Reshaping a minibinder against a Promicromonospora Mrr-like domain

The starting design is a helical minibinder of 86 residues that rests its first two helices against an Mrr-like domain-containing protein from Promicromonospora.

Target sequence: MTALEDLLDDYMFRSESDSDRDEKFEDLMKAFLRADEECTPAFDEVWSWDEWPAHQGAGDGIDLVARERDTGRLVAVRCRFHDPGAPLSGEELASFLAASGKAPFSARIVMATTDSWDKELEESTRESEIPVERIGLSTMLHSTVDWTRLVPQPAAAG

Starting binder: SRPPFDPARAEHMLKMIREVSSPRQFERGLEKLGELIEEYIDEVSPELIRQSIEVVREKREVFKGNPGAVRSLDEHERRFREALRR

The binder's Met13, Met16, Ile17 and Val20 gather around the target's Phe13, and Met16 and Val20 also reach the target's Met12. Around this hydrophobic patch, the binder's Arg9, Arg24, Arg28 and Lys32 pair with acidic target side chains.

All structures and binding outcomes here are in silico predictions, not measurements. Each step makes one or two replacements in the parent, the best binder so far, and these carry forward only if the variant scores above it.

1. R28E reverses the charge of an arginine that touches the target's Met1 and forms salt bridges with its Asp6 and Asp9. The variant scores about level with the parent and is not kept. Glu28 sits near the like charge of target Asp9 but lies against target Phe13, while binder His12 and Lys15 gain bonds to target Asp18. These contacts may offset the lost bridges.

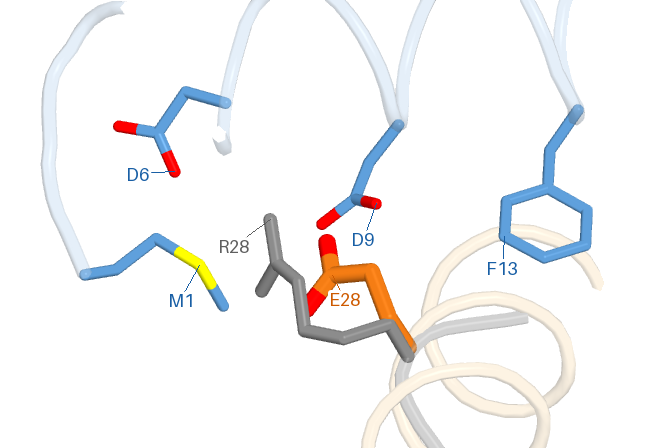
R28E, with the old side chain in gray, the new one in orange, and target Met1, Asp6, Asp9 and Phe13 in blue. Only one of the repeated predictions is pictured each time, with dashes for its possible hydrogen bonds; the text follows the consensus of the predictions, so the two can differ.

2. Q25N shortens a glutamine resting on target Pro84, and E58Y changes a third-helix residue with no steady target contact. The predicted loss is large. The variant cannot be placed reliably on the target, and neither replacement can be blamed alone.

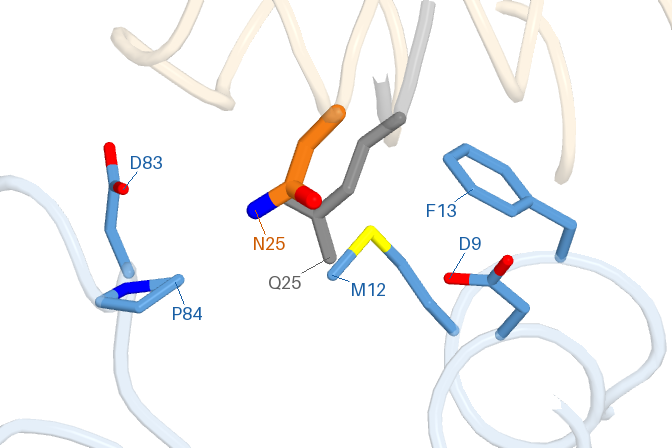
Q25N near target Asp9, Met12, Phe13, Asp83 and Pro84.

3. R24L puts leucine in place of a second-helix arginine paired with target Asp9. This is expected to reduce affinity. No dependable pose emerges, but a shorter, greasy side chain plausibly suits this acidic edge less well.

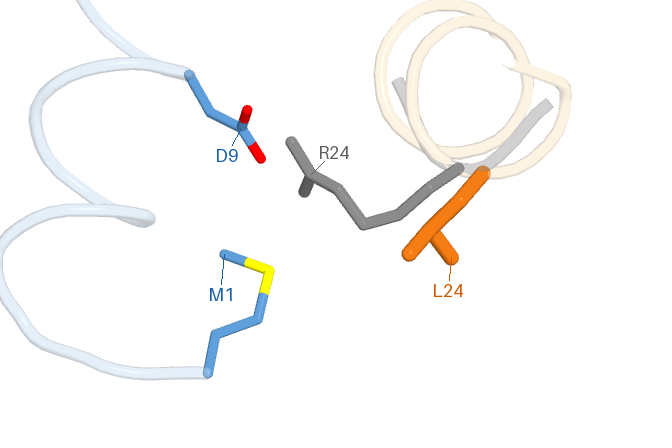
R24L beside target Met1 and Asp9.

4. G29M adds a side chain where a second-helix glycine only grazes target Phe13. It scores far below the parent. The binding geometry is uncertain, though methionine may take up room that the target's ring needs.

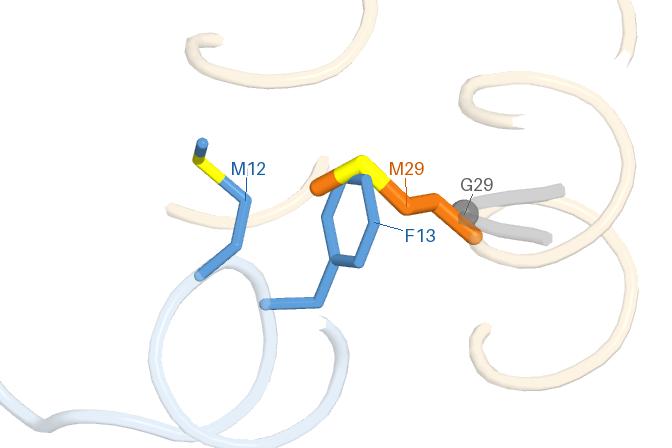
G29M laid onto the parent's pose, with target Met12 and Phe13.

5. R9H and H12L alter the first helix, where Arg9 forms a salt bridge with target Glu16 and His12 leans on target Ser17. Together they bring a predicted loss. Poorer polar contact with this target loop is a possible cause, but there is no firm pose to confirm it.

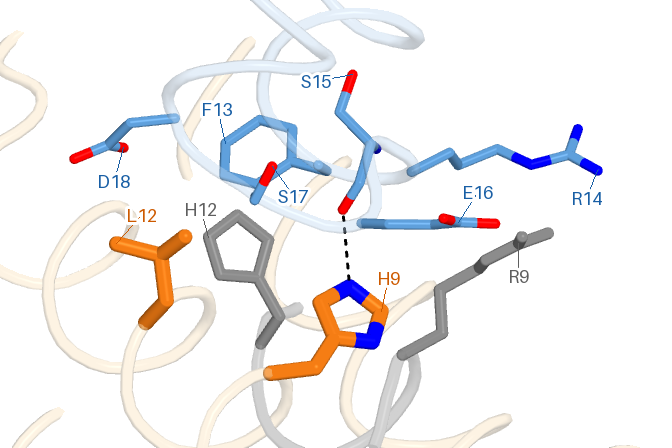
R9H and H12L along the target stretch from Phe13 to Asp18.

6. H12W enlarges the residue against target Ser17, while M16I changes a methionine touching target Met12 and Phe13. The pair is expected to reduce affinity sharply, and the binder has no settled placement. Tryptophan's bulk, isoleucine's branching or both could spoil the fit.

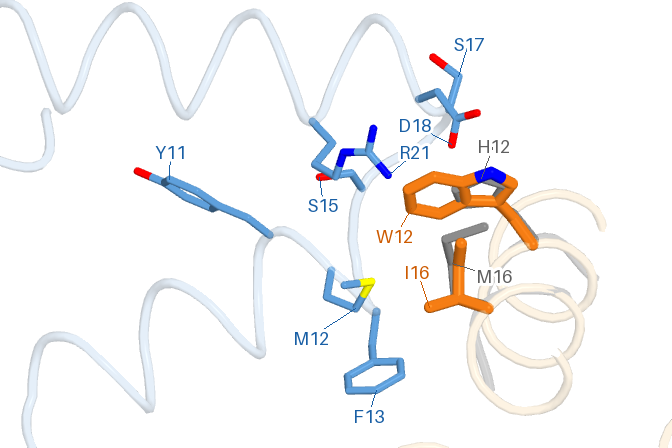
H12W and M16I laid onto the parent's pose, near target Met12, Phe13, Ser17 and Asp18.

7. R24N swaps the arginine bridging to target Asp9 for a small amide. The result scores below the parent and lacks a trustworthy pose. Since leucine also falls short, arginine's reach or charge probably matters more than polarity alone.

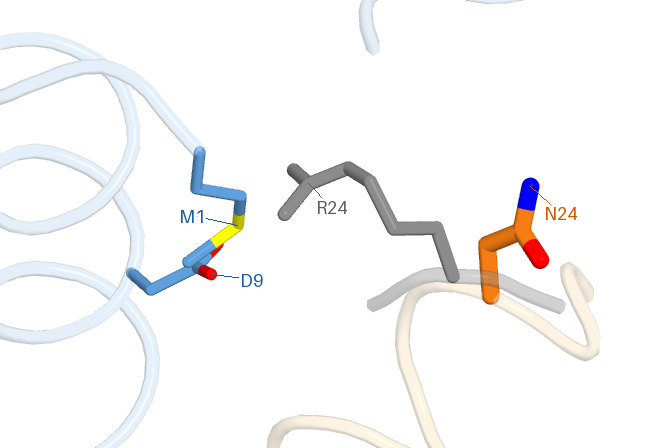
R24N beside target Met1 and Asp9.

8. H12S trims the histidine lying against target Ser17. A predicted loss follows. The new contacts are unresolved, but serine may be too small to engage the target loop as the ring does.

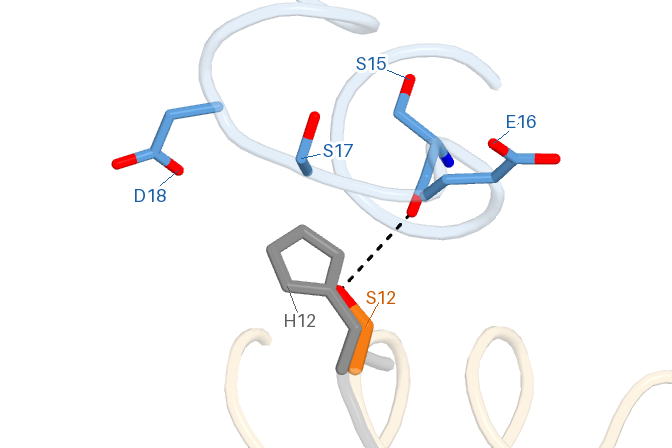
H12S with target Ser15, Glu16, Ser17 and Asp18.

9. K32R replaces a second-helix lysine that pairs with target Asp10 and also touches the target's Asp9, Phe13 and Arg14. Predicted binding is essentially unchanged, so the parent stays. Arg32 lies against the similarly charged target Arg14, and binder His12 gains hydrogen bonds to target Ser15 and Asp18. Costs and benefits may cancel.

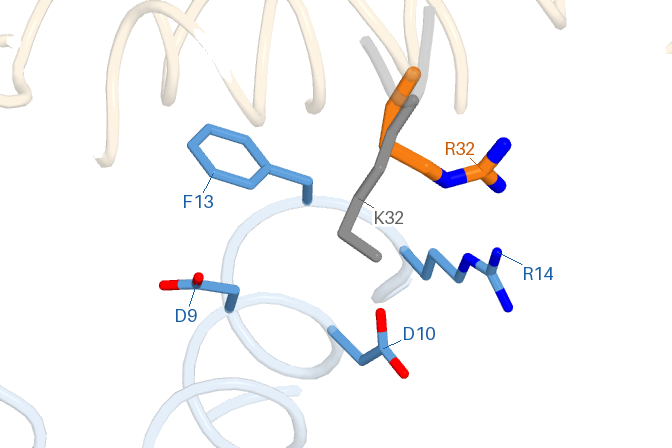
K32R among target Asp9, Asp10, Phe13 and Arg14.

10. R9Y removes the arginine paired with target Glu16, and M13T shortens a methionine resting on target Phe13. This variant scores far below the parent, with no clear binding arrangement. Threonine may cover the ring poorly, although its effect cannot be separated from the tyrosine's.

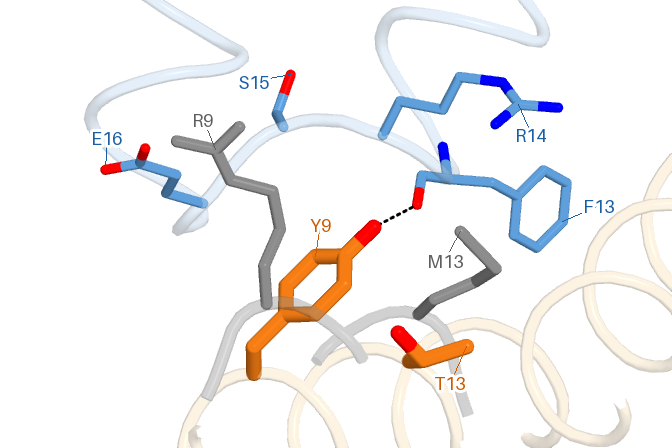
R9Y and M13T near target Phe13, Arg14, Ser15 and Glu16.

11. R9D puts a short acid where arginine bridges to target Glu16. The replacement is expected to reduce affinity. Its pose is uncertain, but aspartate may give up that pairing without reaching another partner.

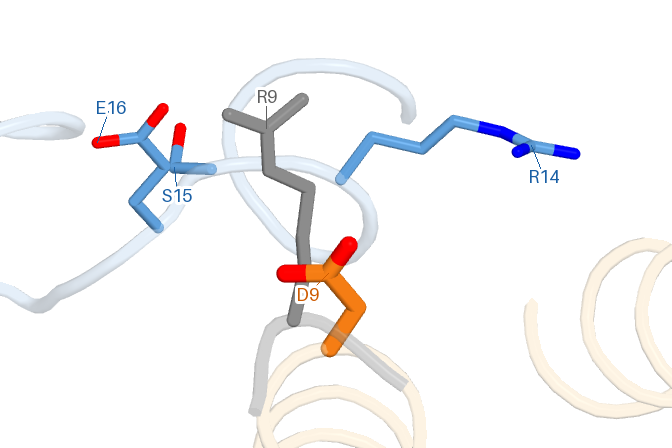
R9D with target Arg14, Ser15 and Glu16.

12. K15R changes a first-helix lysine that brushes target Asp18, and Q25F replaces the glutamine on target Pro84. The outcome is a predicted loss. With two changes and no reliable structure, the cause remains open.

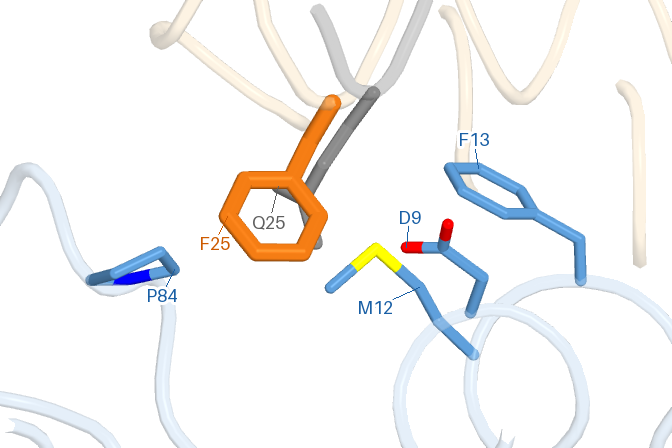
Q25F near target Asp9, Met12, Phe13 and Pro84.

13. Q25H exchanges the same glutamine against target Pro84 for histidine. It scores above the parent and is carried forward. His25 keeps the proline contact, and binder His12 gains hydrogen bonds to target Ser15 and Asp18. Salt bridges from binder Arg24, Arg28 and Lys32 to target Asp9, Asp6 and Asp10, respectively, drop out. A compact polar ring may seat the binder differently, but the local contacts do not explain the gain.

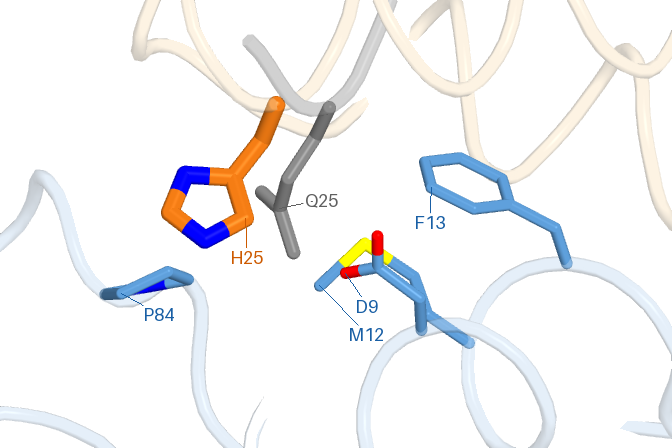
Q25H near target Asp9, Met12, Phe13 and Pro84.

14. K32F replaces a lysine that now touches target Phe13 and sits near the positive charge of target Arg14. The predicted gain is large, and this becomes the parent. Phe32 lies against the target's Asp9, Phe13 and Arg14, probably extending the hydrophobic patch while removing a repulsion that lysine and arginine share. Several outlying contacts shift, and binder Asp6 ends up near the like charge of target Glu16.

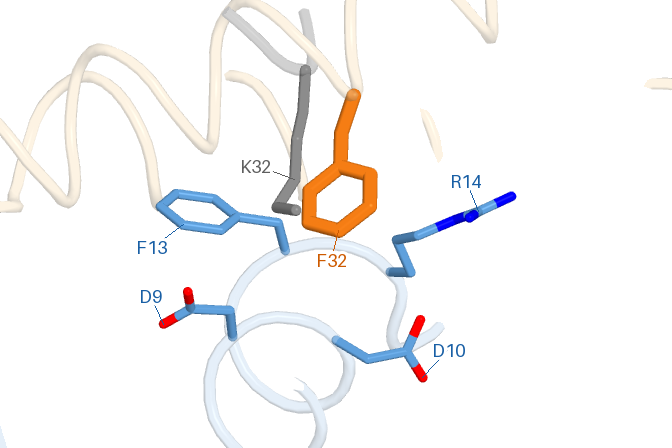
K32F among target Asp9, Asp10, Phe13 and Arg14.

15. R28A cuts back an arginine that, in this parent, bridges to target Asp6 and Asp9 and rests on target Phe13. It is expected to reduce affinity greatly and is set aside. Ala28 hardly reaches the target's Asp9 or Phe13. Glutamate's tolerance here, albeit in an earlier parent, suggests that side-chain length may count for more than charge.

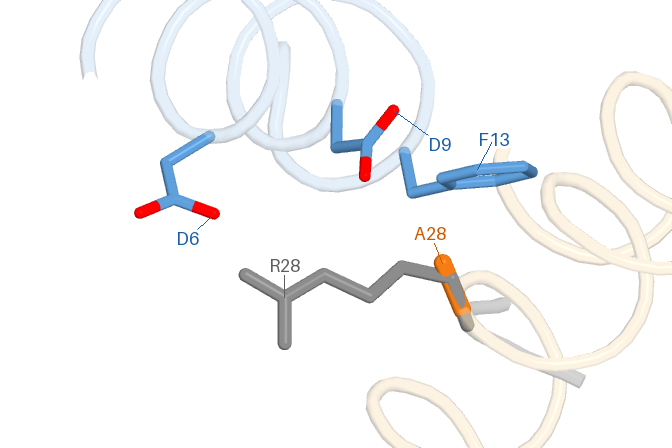
R28A with target Asp6, Asp9 and Phe13.

16. D6S changes the binder's loop aspartate near target Glu16, and R9E reverses the charge of the arginine paired with that same glutamate. The combination is expected to enhance affinity, and both replacements are kept. Ser6 hydrogen-bonds to target Glu16, Glu9 forms a salt bridge with target Arg14, and binder Ala8 and His12 add contacts along that loop. Serine may relieve repulsion while glutamate reaches further than aspartate could, but neither effect is isolated.

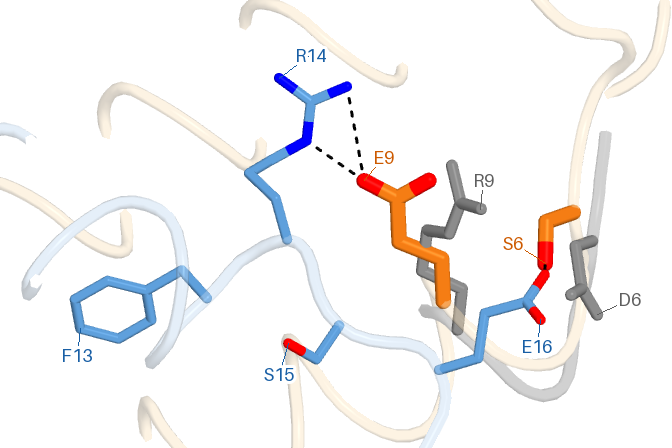
D6S and R9E near target Phe13, Arg14, Ser15 and Glu16.

17. M13L and M16V put branched side chains in place of two methionines on target Phe13, the second of which also touches target Met12. The variant scores far below the parent. Both positions keep their partners, but binder Ala8 loses contact with target Glu16, and binder Phe32 with target Asp9. One or both methionines may provide a flexible fit that helps the surrounding interface settle.

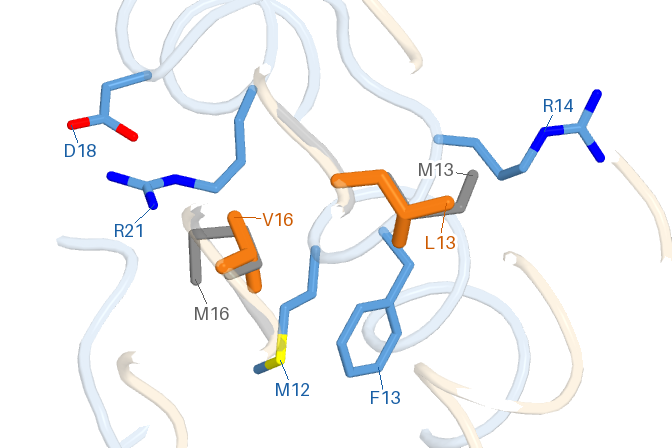
M13L and M16V with target Met12, Phe13, Arg14, Asp18 and Arg21.

The best design comes from step 16. It carries D6S, R9E, Q25H and K32F, and its predicted binding is far better than that of the starting design.

Final binder: SRPPFSPAEAEHMLKMIREVSSPRHFERGLEFLGELIEEYIDEVSPELIRQSIEVVREKREVFKGNPGAVRSLDEHERRFREALRR

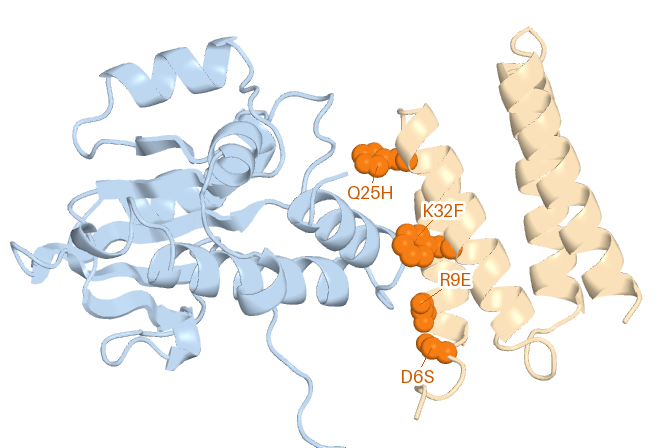
The final complex, with the target in pale blue, the binder in pale orange and side chains that differ from the start as orange spheres.

The predictions favor a binder that encloses the target's Phe13. Binder Met13, Met16, Ile17 and Val20 supply the hydrophobic surface, and an aromatic ring at position 32 does much better than a positive charge beside the target's Arg14. Glycine is preferred to methionine at binder position 29, while position 28 appears to need a long side chain.

Around that center, the predictions favor well-placed polar groups. On one side, binder Ser6 meets target Glu16, Glu9 pairs with target Arg14, His12 hydrogen-bonds to target Ser15 and Asp18, and Lys15 pairs with that same aspartate. On the other, binder Arg24, His25 and Arg28 converge on target Asp9, with His25 also touching target Pro84 and Ser21 bonding to target Asp83. The changes to avoid in the binder are bulk at 29, alanine at 28, shorter neutral residues at 24, serine at 12, aspartate alone at 9, and exchanging both methionines at 13 and 16 for branched residues.